# Reshaping a nanobody against a PTS EIIA domain

The target is a PTS EIIA type-4 domain-containing protein from candidate division KSB1, possibly just one domain of it.

Target sequence: MIGGIVVTHGPIASAAIEAAETILGETKNIHPVTTTNSSLKSVIQELEDIISRNNRDQGLIIMVSLKGGTCWNSAVSVARQHKNVEVVSGVNLPMIISFLTKRDVLPLGELAETIRNNGIRGIDRA

Starting nanobody: QVQLVESGGSLVQPGGSLRLSCAASGRTSSLYAVGWFRQAPGKEREFVAAIRWFSGRTNYADSAKGRFTLSRDNTKNTVYLQMNSLKPDDTAVYYCAASRSGGKVSSEEYYDYWGQGTQVTVSS

The site spans two helical patches on the target, one carrying Ser14, Ile17, Glu18 and Glu21, the other Glu46, Asp49 and Arg53. It also takes in Pro11, a loop from Glu26 to Asn29 and a strand from Ile30 to Thr34.

Every structure and binding effect here is computed rather than measured. Each round changes the nanobody and compares it with the reference, the best design so far. Residues are numbered sequentially along each chain, not by an antibody scheme.

## Round 1: Ser30 to Asn, Arg100 to Trp

What do an amide in CDR1 and a large aromatic in CDR3 bring?

Result: The pair is predicted to be very harmful. In the reference, Ser30 hydrogen-bonds to target Glu46, and Arg100 lies near the like-charged target Arg53. The variant cannot be placed reliably, so neither change can be singled out.

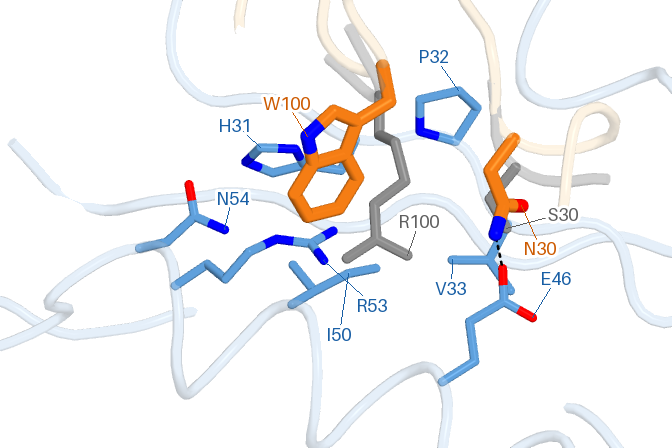
Ser30 to Asn and Arg100 to Trp near target Glu46 and Arg53, with old side chains gray, new ones orange and target residues blue. In every panel, a dashed line is a polar contact in that particular model; a bond that most other predictions lack is treated as absent in the text.

## Round 2: Gly102 to Phe

Is there room for a ring at this CDR3 glycine?

Result: Phenylalanine is predicted to be severely harmful. Gly102 makes a backbone-to-backbone hydrogen bond with target Ile30, and the variant has no dependable binding position. Such a close approach probably leaves little space for a side chain.

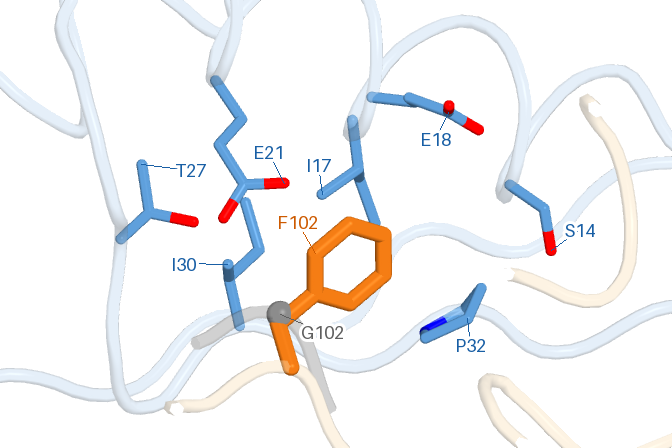
Gly102 to Phe, with target Ile17, Glu21 and Ile30.

## Round 3: Ser101 to Glu

How does an acid fare next door?

Result: The prediction is strongly harmful. Ser101 rests against target His31, while the glutamate variant yields no convincing complex. Extra negative charge may suit this already acidic site poorly.

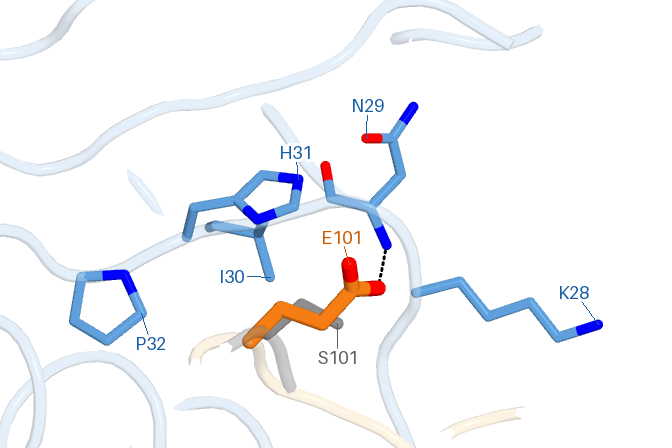
Ser101 to Glu beside target Asn29, Ile30 and His31.

## Round 4: Leu31 to Phe, Arg100 to Gln

What if CDR1 gains a ring while CDR3 gives up a charge?

Result: Together they are predicted to be harmful. Leu31 grazes target Ser14, and Phe31 only brushes target Pro32. Gln100 replaces the like-charge encounter with a hydrogen bond to target Arg53, and its backbone bonds to target His31. These apparent gains do not explain the decline.

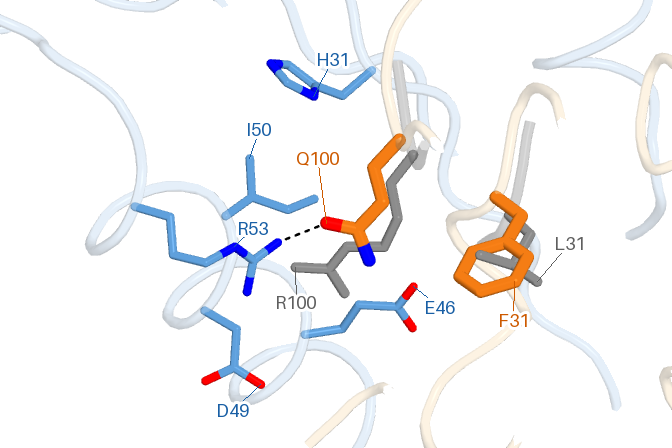
Leu31 to Phe and Arg100 to Gln, with target His31, Glu46 and Arg53.

## Round 5: Tyr113 to Met

Does the end of CDR3 need its tyrosine?

Result: Methionine is predicted to be harmless, but no better, and is not kept. The hydrogen bond to target Arg53 disappears, as does packing between nanobody Tyr32 and target Glu18, suggesting that neither is essential.

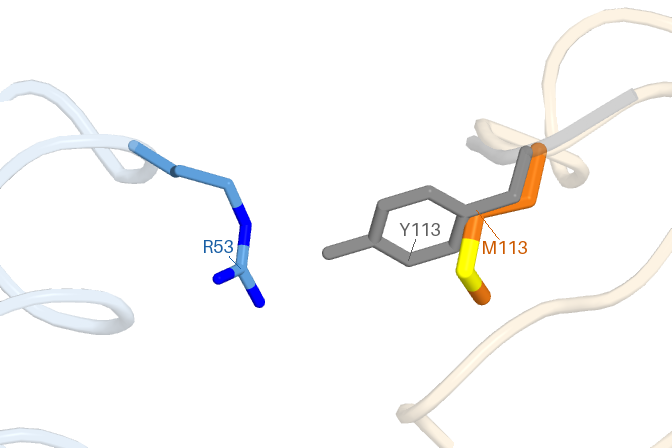
Tyr113 to Met near target Arg53.

## Round 6: Gly102 to Ile, Lys104 to Gln

How does CDR3 respond to a branched side chain and a neutral amide?

Result: This combination is predicted to be very harmful. Gly102 bonds to the backbone of target Ile30 and Lys104 lies against target Glu26, but the variant's placement is uncertain. Crowding at position 102 would fit round 2, though losing the lysine may contribute.

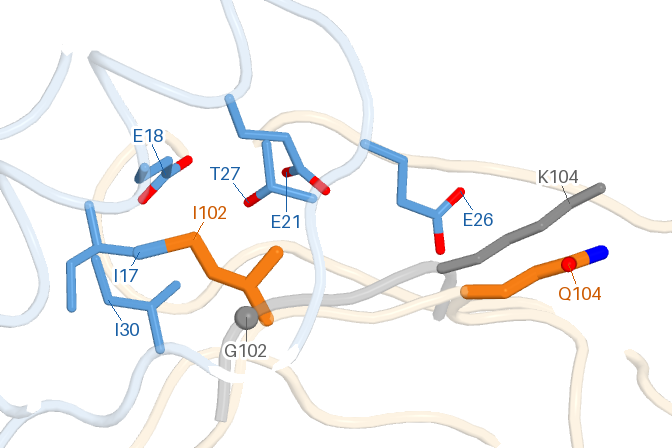
Gly102 to Ile and Lys104 to Gln, with target Glu26 and Ile30.

## Round 7: Leu31 to His, Arg100 to Lys

What comes of pairing a polar ring with a different positive side chain?

Result: The predicted effect is highly harmful. Leu31 hardly meets the target, and Arg100 sits near target Arg53. With no trustworthy model of the new complex, the contacts offer no explanation.

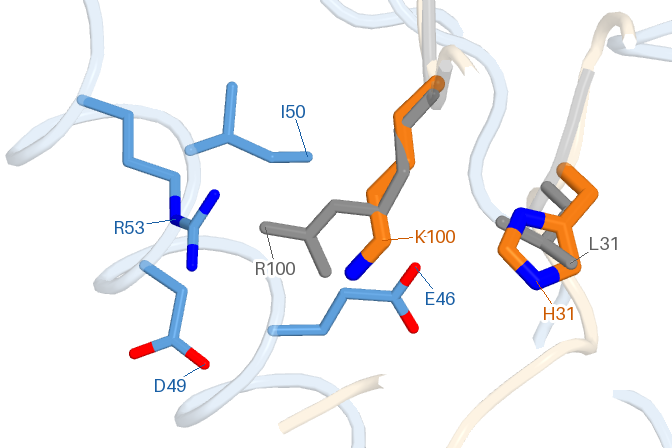
Leu31 to His and Arg100 to Lys, with target Glu46, Asp49 and Arg53.

## Round 8: Arg52 to Pro, Gly103 to Arg

Can CDR2 give up an arginine while CDR3 gains one?

Result: The exchange is predicted to be severely harmful. Arg52 forms a salt bridge with target Glu21 and touches target Glu18, while the Gly103 backbone bonds to target Glu21 and Thr27. The variant finds no reliable fit. Proline removes a charge and arginine adds bulk, so either could be responsible.

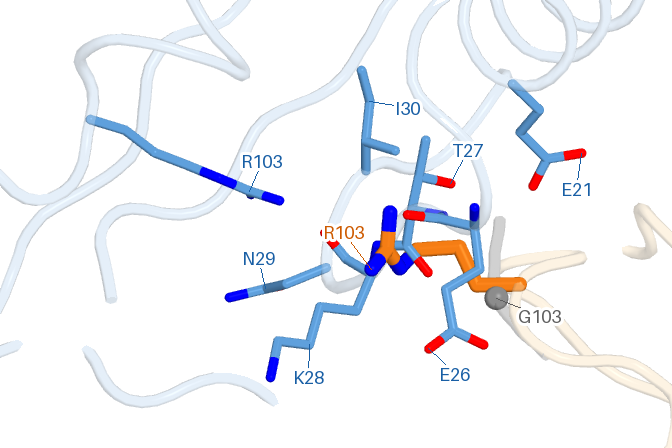
Gly103 to Arg, laid onto the earlier design's pose, near target Glu21, Glu26 and Thr27.

## Round 9: Arg27 to Thr

Does this CDR1 position need a long, positive side chain?

Result: Threonine is predicted to be harmless, leaving the reference unchanged. Arg27 leans on target Glu46, whereas Thr27 has no lasting partner. Nanobody Arg57 also loses its salt bridge to target Glu18, apparently at little cost.

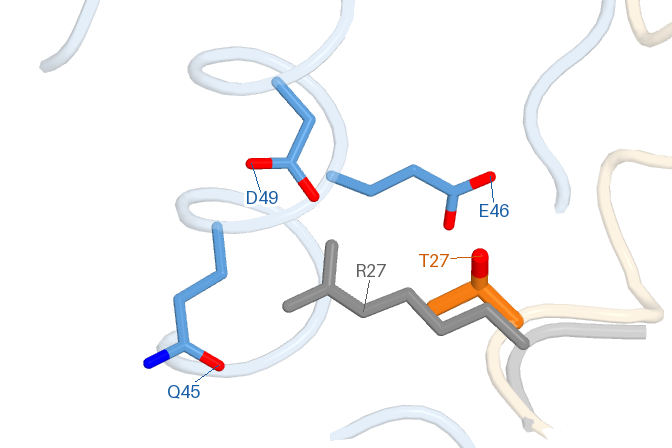
Arg27 to Thr, with target Gln45, Glu46 and Asp49.

## Round 10: Arg57 to Asn

What happens when this CDR2 arginine becomes neutral?

Result: The swap is predicted to be harmless, without gain, and is not adopted. Salt bridges to target Glu18 and Glu21 give way to a hydrogen bond with Glu18. A polar contact may suffice because nanobody Arg52 supplies positive charge nearby.

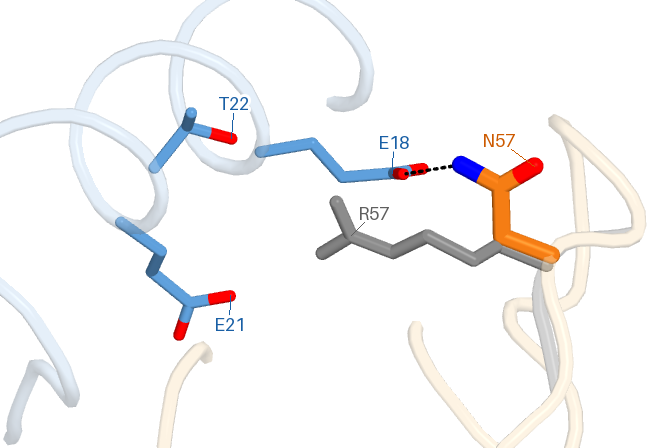
Arg57 to Asn beside target Glu18 and Glu21.

## Round 11: Ser30 to Asn

How does this change from round 1 behave alone?

Result: It is predicted to be helpful, and Asn30 joins the reference. Where serine bonds to target Glu46, asparagine packs against target Val33 and hydrogen-bonds to the backbone of target Thr34. The longer amide seems better able to reach the strand. Round 1's setback therefore probably stems from Trp100 or the combination.

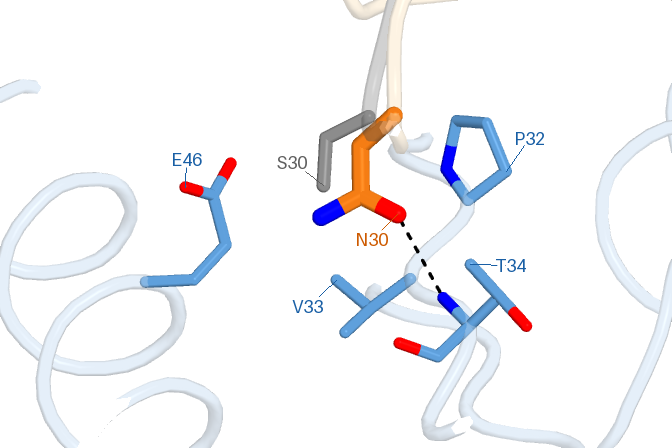
Ser30 to Asn, with target Val33, Thr34 and Glu46.

## Round 12: Ser101 to Thr

What does one extra methyl group do?

Result: Threonine is predicted to be harmful. It keeps serine's contact with target His31 and adds a hydrogen bond to the backbone of target Ile30. The contacts do not account for the loss, though branching might strain the loop.

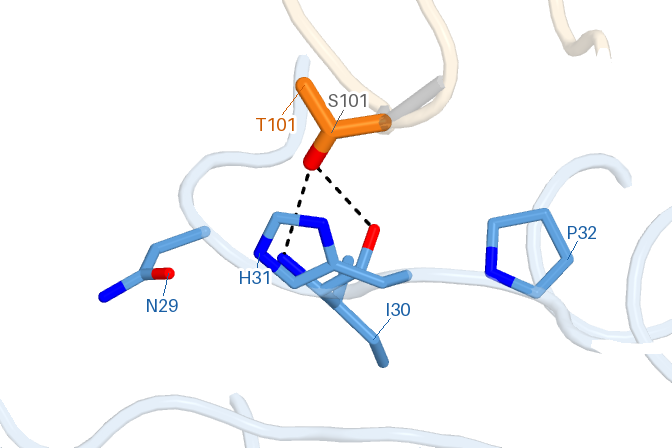
Ser101 to Thr beside target Ile30 and His31.

## Round 13: Tyr32 to Ser, Gly102 to Leu

Can bulk shift from CDR1 to CDR3?

Result: The shift is predicted to be very harmful. Tyr32 nestles against target Ile17, Glu21 and Pro32 and hydrogen-bonds to that glutamate, while Gly102 pairs with target Ile30. No credible complex emerges, as with the other Gly102 replacements, although losing the ring could also matter.

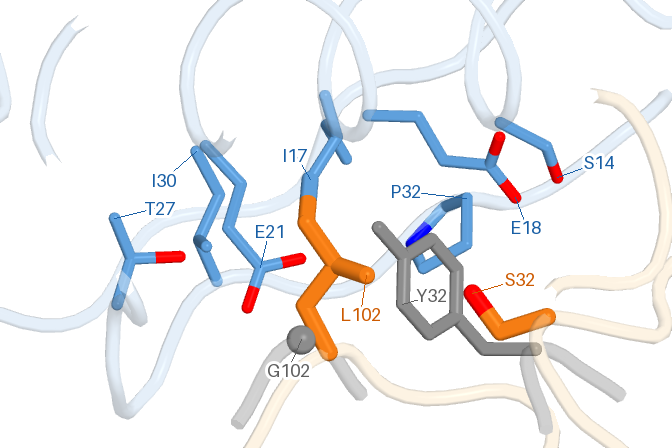
Tyr32 to Ser and Gly102 to Leu, with target Ile17, Glu21, Ile30 and Pro32.

## Round 14: Ser101 to Arg

How does position 101 take a positive charge?

Result: Arginine is predicted to be harmless but no improvement, so serine stays. Both rest on target His31, and nanobody Tyr32 gains a contact with target Ser14. Size alone thus seems unlikely to explain the glutamate and threonine results.

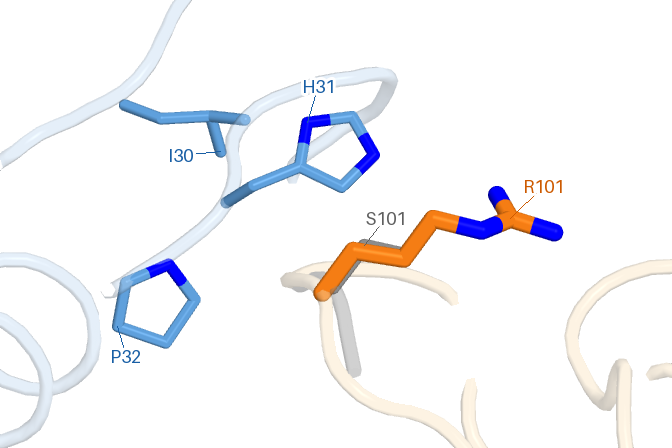
Ser101 to Arg, with target Ile30, His31 and Pro32.

## Round 15: Phe54 to Val

What does a smaller hydrophobic residue do in CDR2?

Result: Valine is predicted to be helpful and is carried forward with Asn30. In the reference, Phe54 lies against target Pro11 and Ala15, whereas Val54 meets target Ser14. A compact side chain may sit more comfortably at the start of this helix.

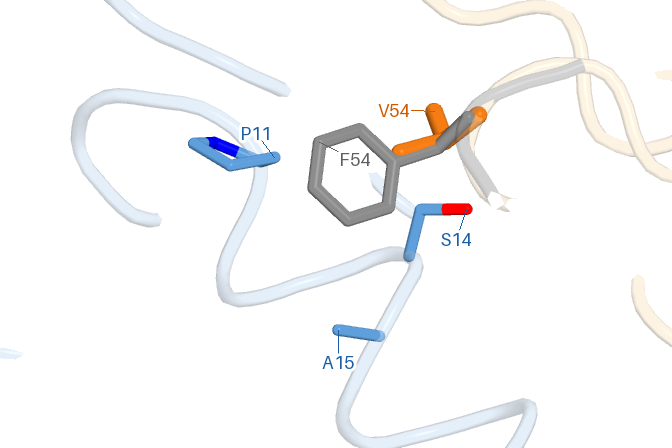
Phe54 to Val near target Pro11, Ser14 and Ala15.

## Round 16: Tyr32 to Arg

Would target Glu21 prefer a charged partner here?

Result: The change is predicted to be harmful. Arg32 keeps the packing against target Ile17 and Pro32, turns the hydrogen bond with target Glu21 into a salt bridge, and bonds to target Thr27 and Ile30. Nanobody Val54 gains contacts too.

However, nanobody Gly102 and Gly103 lose their backbone bonds to target Ile30 and Glu21, and Arg57 loses its bridge to target Glu18. Arginine appears to compete with CDR3 for the same partners.

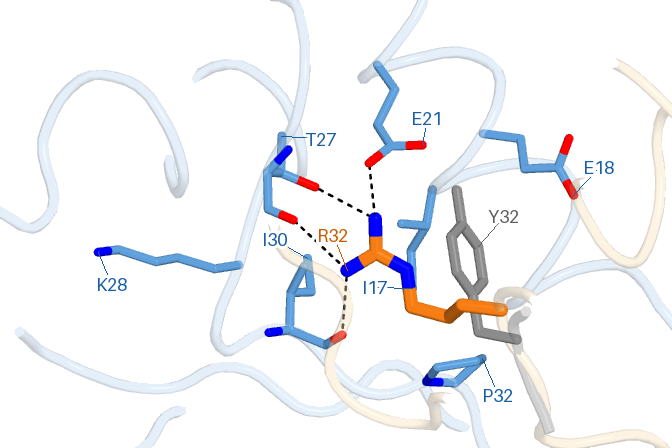
Tyr32 to Arg among target Ile17, Glu21, Thr27, Ile30 and Pro32.

## Round 17: Ser29 to Thr, Arg100 to Lys

How does Lys100 fare alongside a different CDR1 change?

Result: The pair is predicted to be helpful, and both changes are kept. Position 29 only skims target Thr34 either way. Lys100 retains the salt bridge that Arg100 now makes with target Glu46, adds a backbone bond to target His31 and no longer crowds target Arg53. Nanobody Asn30 loses a hydrogen bond it has acquired to target Glu46.

Reduced repulsion with the salt bridge intact is a plausible reason, but neither change is isolated, and round 7 shows that lysine is no guarantee.

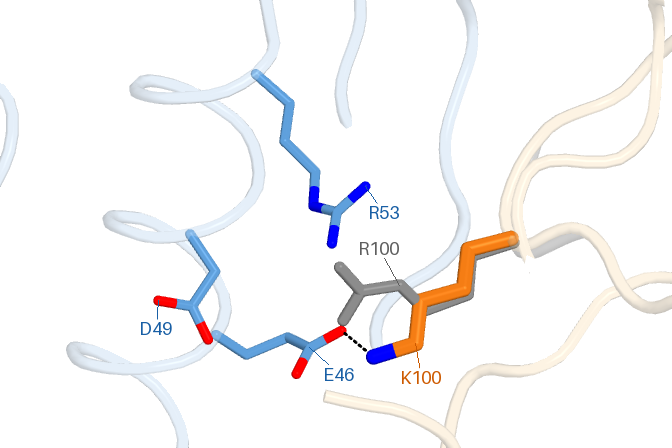
Arg100 to Lys, with target Glu46, Asp49 and Arg53.

## The best design

The best design combines Ser29 to Thr, Ser30 to Asn, Phe54 to Val and Arg100 to Lys. It is predicted to be far better than the start, with a confidently modelled interface.

Final sequence: QVQLVESGGSLVQPGGSLRLSCAASGRTTNLYAVGWFRQAPGKEREFVAAIRWVSGRTNYADSAKGRFTLSRDNTKNTVYLQMNSLKPDDTAVYYCAASKSGGKVSSEEYYDYWGQGTQVTVSS

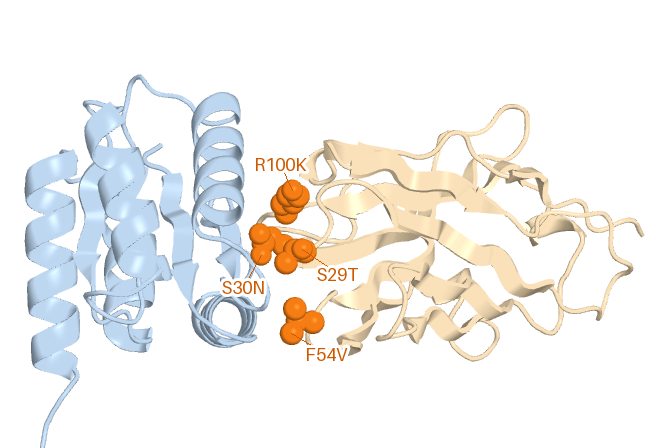
The whole final complex, with the target pale blue, the nanobody pale orange and the changed side chains as orange spheres.

## What this target wants

The predictions favor a binder that hydrogen-bonds to the target's exposed strand and surrounds target Glu21. On the nanobody, that means an amide at 30, tyrosine at 32, arginine at 52 and glycines at 102 and 103, although 52 and 103 are only tested together. They also favor a compact hydrophobic residue at 54 and, alongside Thr29, lysine at 100 facing target Glu46. Nanobody positions 27, 57 and 113 appear more forgiving.

They disfavor bulk at 102, glutamate or threonine at 101, and arginine at 32. Leu31 replacements and tryptophan or glutamine at 100 also fare poorly, though they appear only in pairs. Throughout, preserving the CDR3 backbone bonds seems to matter more than collecting extra contacts.